Interviewer: The target is the ribonuclease P protein component from Thermicanus: MRIHRLKKSKDFSLTLKRGRSIADSSLVIYYKKNEESIPFRVGFSVGKKVGKAVERNYYKRILREMMRKYSLRIKNGYDLVIIARVGVREKGYQEIENSLLKLLKKASLLKGDFMV

The starting binder is a 93-residue minibinder: DDIYLELSEVVIDAFFALSGGDDDAVVEFTIMEATEEDLEAEAADGTNKVAMTASNGRRYVLYWPKSVSASRIEDAIEKAAASNKNLTVAFVN

This is the structural model for those sequences.
Amino acid sequence: MRIHRLKKSKDFSLTLKRGRSIADSSLVIYYKKNEESIPFRVGFSVGKKVGKAVERNYYKRILREMMRKYSLRIKNGYDLVIIARVGVREKGYQEIENSLLKLLKKASLLKGDFMV
Amino acid sequence: DDIYLELSEVVIDAFFALSGGDDDAVVEFTIMEATEEDLEAEAADGTNKVAMTASNGRRYVLYWPKSVSASRIEDAIEKAAASNKNLTVAFVN
């Protein structure tokens, strides 16, 4: 399933600087309502302390894959930025996926009572 | 803006410290660069607000649910920022 990326650095920056934040030990999600974002738009970043370019690209790729996997479950009308924090180094793929879903649910970004 | 991201990380670390370092803890907040209107506005019911100046000379407002007092989060932010050589934070009162 295709996901819509935040294309402009301005939109990415606005989501960071004007959006709400929710975080756990491994991830932070910034999100901002934007009625024009149908489907939702998402950007990805990885903290510099997480690792070198190869490691940081891995985390960016798996987060993108997870968001693609759950794209039909995510509310429209939002811009999101998902950033991997250094805590991801202590977690495997499934644990990172569980963190992502937990944060999305707590932020009320998931549609209804749909299954994962 | 690297200072914004550093401030956000410091804030997350501060909330984590107040939770006792619980790996299952989830923290919610908003940091915005402050306008004069933001500095003057009252926080919504159930929400706390604190104003900060960062080492880039810019002013920010932190909002969070009223589960943690402003003085506790200010102390935690100061402690978390002390180890960050790129960031200095001063509270505006």

How does it sit?

Designer: Its first strand pairs with the target's strand at S21 and A23, while its first helix lies across the target's L16, Y30 and R85. All structures and outcomes here are computed, not measured.

Interviewer: Binder S8, in that helix, hydrogen-bonds to target Y30. Does S8R help or harm predicted binding?

Designer: It harms it. Arginine keeps that bond, packs on Y30 and bonds to the target's L16 backbone, but may be too bulky or too positive for this basic surface.

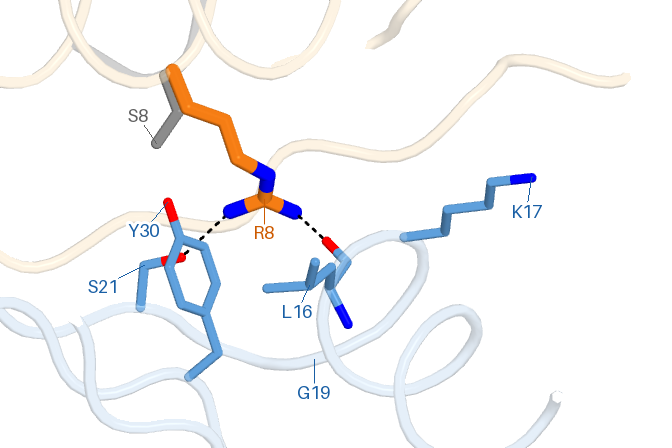
S8R near target L16 and Y30, with the old side chain gray, the new one orange and target residues blue. Here and below, any dashes link polar atoms that lie close in one sampled model; some don't hold up in repeat predictions, and the text doesn't count them.

Interviewer: Binder strand residues V27, F29 and M32 touch target A23, S21 and R18 respectively. Does V27A+F29M+M32E leave predicted affinity intact?

Designer: No, it drops sharply, and the model cannot place the binder reliably. Smaller side chains may undermine the pairing strand, though no single substitution can be blamed.

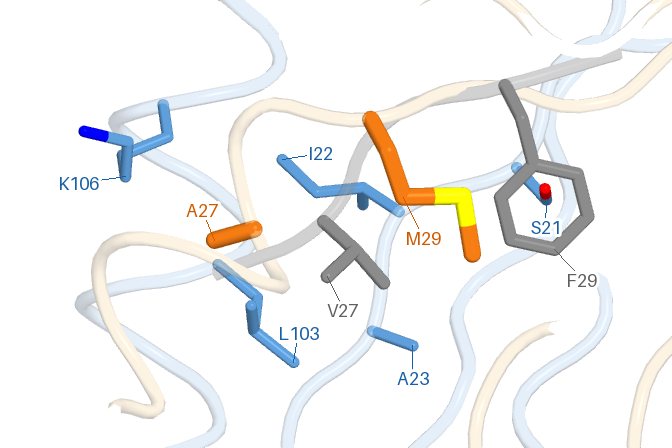
V27A and F29M near target S21, I22 and A23.

Interviewer: S8L+T30S+M32F changes the Y30 partner, a strand threonine grazing target G19 to S21, and the R18 contact. Would dropping it mean missing a better binder?

Designer: No, predicted binding declines steeply. F32 still meets R18 and S30 grazes only R20. L8 packs on Y30 without a hydrogen bond, one possible cause.

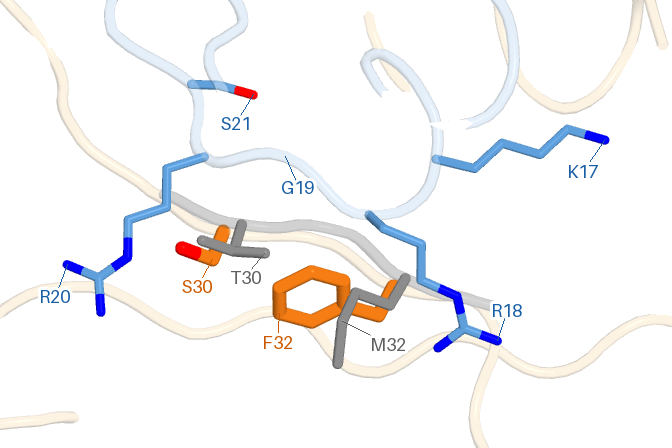
T30S and M32F near target R18 to S21.

Interviewer: Binder Y4 packs on target L16 and K17 and bonds to L16's backbone, D13 forms a salt bridge with R85, and M32 meets R18. Would binding suffer with Y4E+D13E+M32Y?

Designer: Yes, it is predicted to. Y32 retains R18, but E4 keeps only K17 and E13 hardly reaches R85. Both helix losses plausibly contribute.

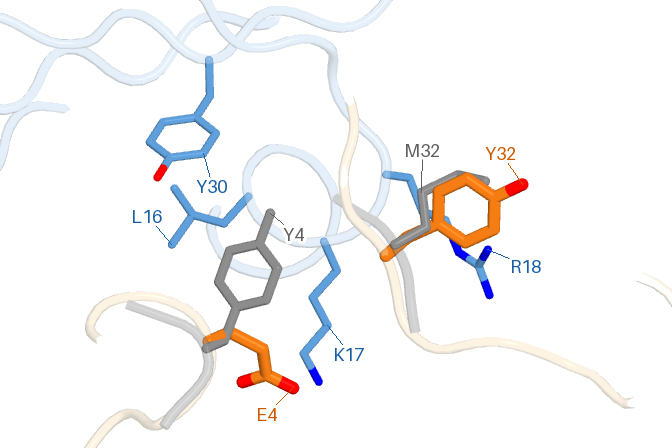
Y4E and M32Y near target L16, K17 and R18.

Interviewer: V27 packs on target A23 and pairs with its backbone. Does V27F help or harm?

Designer: It helps in the prediction, and joins the current lead. The backbone bond stays, but the packing on A23 goes, as does binder F16's on target D24. These contacts don't explain the gain.

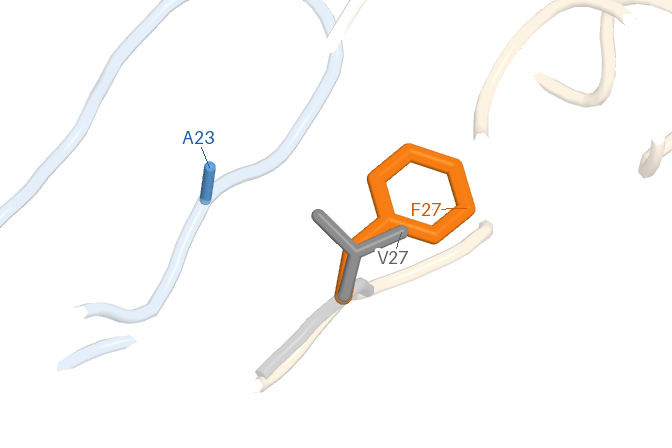
V27F beside target A23.

Interviewer: F29 likewise pairs with and packs on target S21. Is affinity intact after F29Y?

Designer: No, predicted affinity drops, although both contacts persist. Perhaps the added hydroxyl is poorly accommodated.

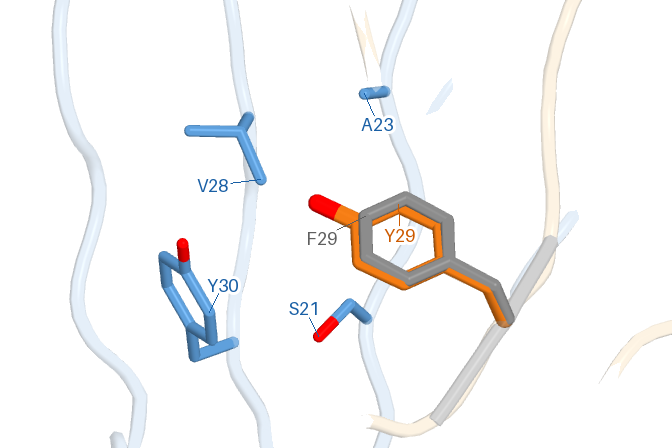
F29Y near target S21, V28 and Y30.

Interviewer: In the binder's loop, D23 brushes target S25, and V26 packs on I22, K102, L103 and K106. Strand residue E28 touches I22. Can I skip D23Y+V26I+E28R?

Designer: Yes, expected binding declines. I26 keeps those partners, Y23 packs on target S25 and E90, and R28 adds K106, bonding to its backbone. However, binder D24 loses a backbone bond to K102, and arginine near these lysines may be unfavorable.

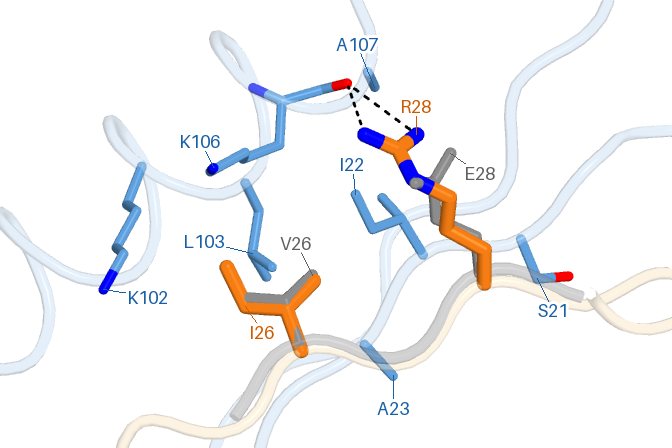
V26I and E28R near target I22, K102, L103 and K106.

Interviewer: Helix residue I12 rests on target A23, V28 and R85. Would binding suffer with I12V?

Designer: Yes, according to the model. Valine no longer reaches V28, and salt bridges from binder D1 to K17 and E9 to R85 disappear. Isoleucine's extra carbon probably helps seat the helix.

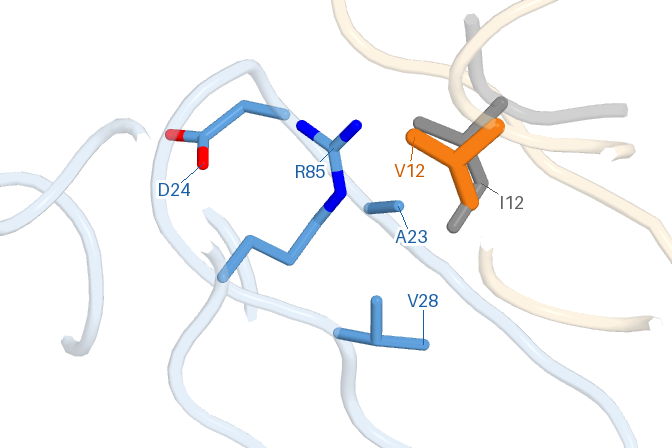
I12V near target A23, V28 and R85.

Interviewer: In the current lead, M32 only grazes target K17. Does M32I help or harm?

Designer: Neither, really, in the prediction, so methionine stays. Isoleucine lightly touches K17 and R18, apparently a comparable contact.

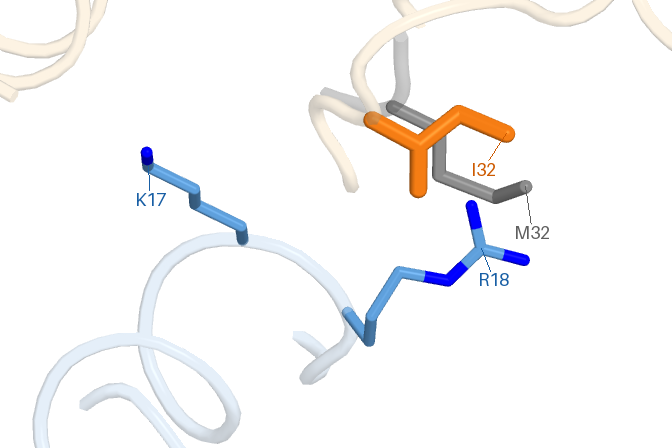
M32I near target K17 and R18.

Interviewer: Helix residue E9 forms a salt bridge with target R85. Does affinity survive E9K?

Designer: No, computed affinity falls sharply. Lysine finds no lasting contact, and the charge reversal likely turns attraction into repulsion.

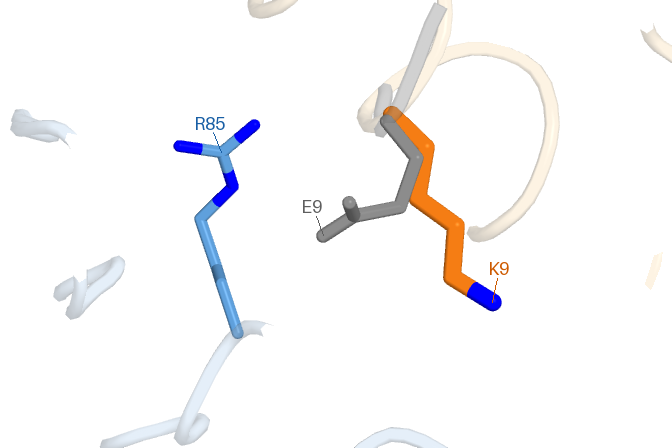
E9K near target R85.

Interviewer: S8 still bonds to target Y30. Would I miss a better binder by dropping S8R, now alongside F27?

Designer: No, predicted binding declines steeply. Arginine packs on Y30 but bonds instead to target S21 and the L16 backbone. Binder Y4 gains a bond to K17's backbone, while F16 loses S25 and D24 loses K102. The bulk may shift the whole binder.

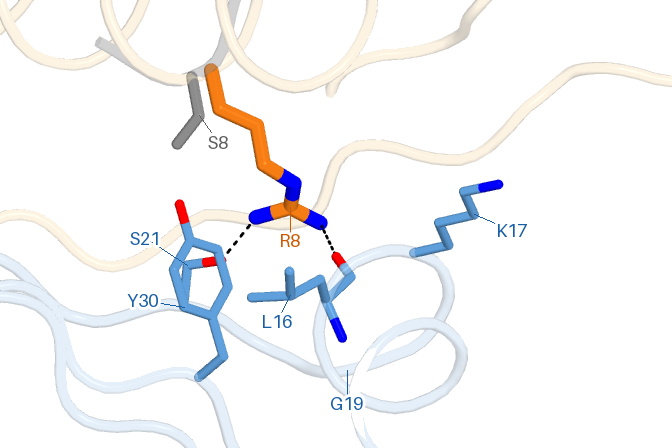
S8R near target L16, S21 and Y30.

Interviewer: S8A+D23Q+V26A alters the Y30 bond, the light S25 contact and the loop's hydrophobic packing. Would binding suffer?

Designer: Yes, in the model. Q23 bonds to target S25, but A8 scarcely touches Y30 and A26 loses K102 and L103. Binder D1 and L5 also release K17 and L16. The alanines plausibly leave too little contact.

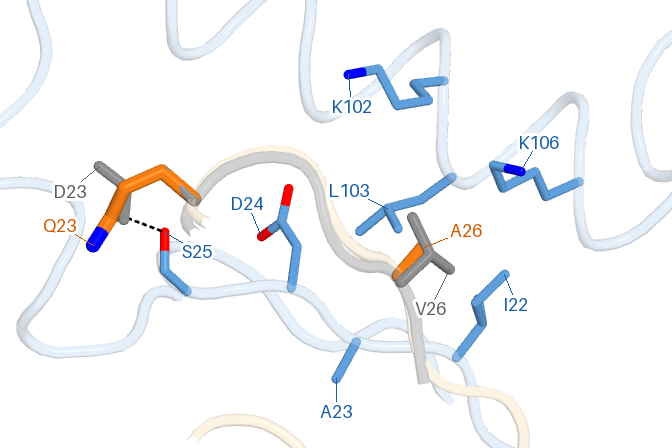
D23Q and V26A near target I22, S25, K102 and L103.

Interviewer: What about V26M, where valine meets target I22, K102, L103 and K106? Help or harm?

Designer: Predicted binding is about the same, and valine stays. Methionine loses I22, and binder D24's bond to K102 goes, but the other three contacts seem sufficient.

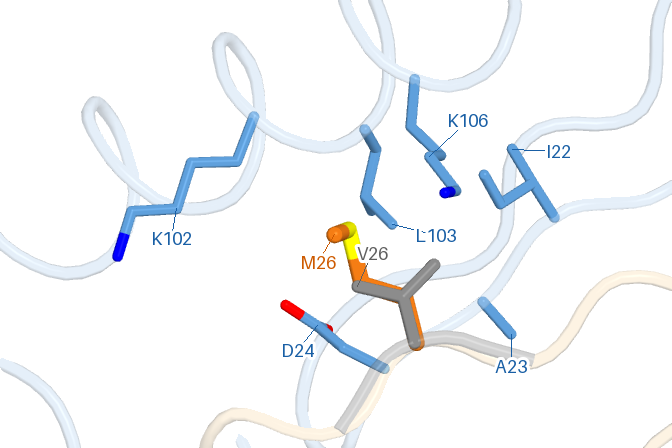
V26M near target I22, K102, L103 and K106.

Interviewer: D23 just brushes target S25. Does D23Q alone leave affinity intact?

Designer: Yes, expected affinity is essentially unchanged, so it isn't adopted. Glutamine bonds to S25, evidently for little gain. That points to the alanines in the earlier triple substitution.

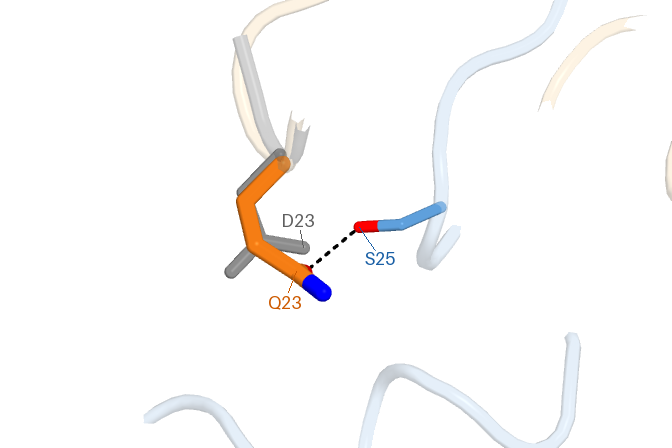
D23Q beside target S25.

Interviewer: Strand residue I31 hardly contacts target K17. I'm tempted to drop I31L. Would I miss anything?

Designer: Yes, keep it. It is predicted to bind better and enters the current lead. Leucine only grazes L16 and K17, but binder Y4 now packs on Y30, and E33 and D38 form salt bridges with K17 and R18. The benefit is probably indirect, through how the binder settles.

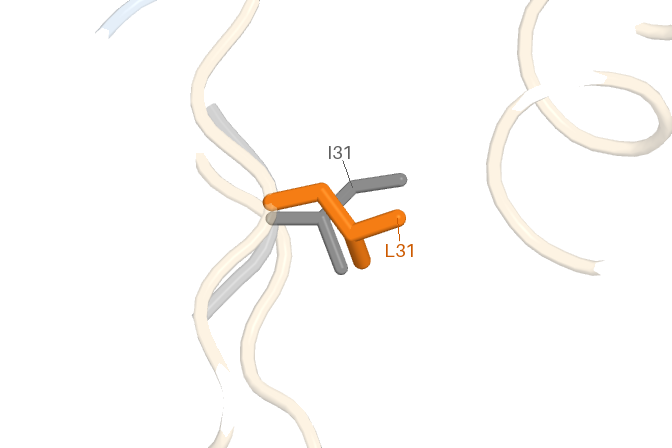
I31L, with no target residue close enough to be drawn.

Interviewer: Binder D23 and D24 now lightly touch target S25 and K102, and I73, in the third helix, has no regular target contact. Would binding suffer with D23E+D24N+I73L?

Designer: No, modelled binding improves, and all three carry forward. E23 bonds to S25, N24's backbone bonds to K102, and F27 packs on target D24. L73 still makes no steady contact. The loop may fit better, but this step can't apportion credit.

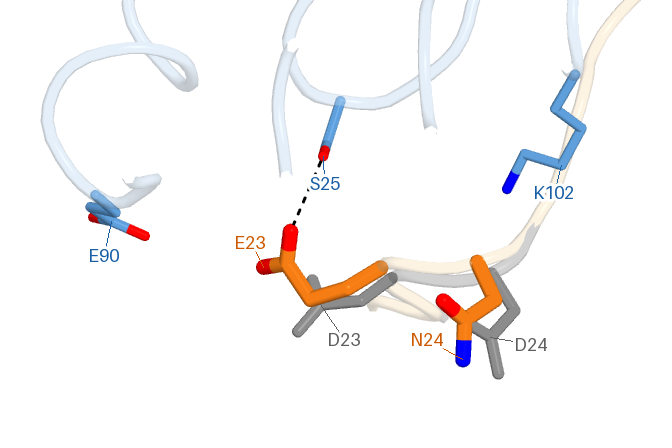
D23E and D24N near target S25, E90 and K102.

Interviewer: M32 now packs on both target K17 and R18. Does M32Y help or harm?

Designer: It harms predicted binding. Tyrosine keeps R18 but loses K17, perhaps because a rigid ring adapts poorly here.

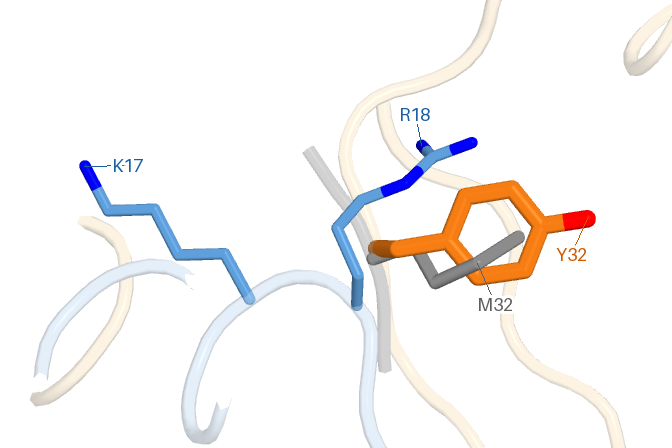
M32Y near target K17 and R18.

Interviewer: Which design comes out best?

Designer: The one carrying D23E+D24N+V27F+I31L+I73L, predicted to bind far better than the start, with a confidently modelled interface: DDIYLELSEVVIDAFFALSGGDENAVFEFTLMEATEEDLEAEAADGTNKVAMTASNGRRYVLYWPKSVSASRLEDAIEKAAASNKNLTVAFVN

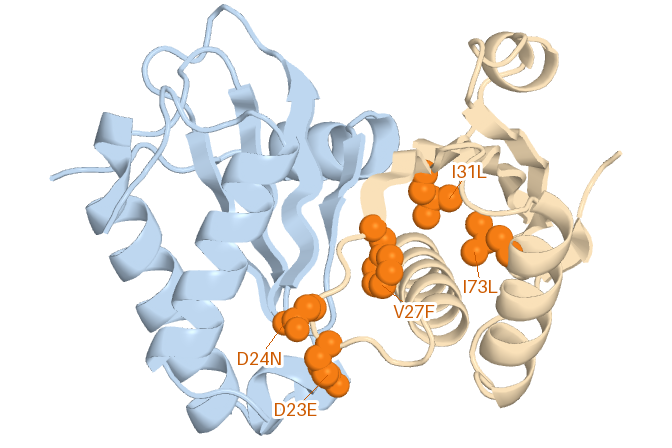
The final complex, with the target pale blue, the binder pale orange and side chains that differ from the start as orange spheres.

Interviewer: What does this target want from a binder?

Designer: The predictions favor a strand that pairs with target A23 and S21 through phenylalanines at binder positions 27 and 29, followed by leucine at 31 and an aliphatic side chain at 32. On the helix, they favor Y4 against target L16, a small hydroxyl at 8 for Y30, and isoleucine at 12 to reach V28. In the loop, valine or methionine at 26 suits target L103, and E23 and N24 are favored as part of a group with L73.

Acidic residues complement the basic surface: binder E9 and D13 face R85, D1 and E33 face K17, and D38 faces R18. The predictions argue against positive charge at 8 or 9, a shorter side chain at 12, and tyrosine at 29 or 32. Extra hydrogen bonds alone do not ensure better predicted binding.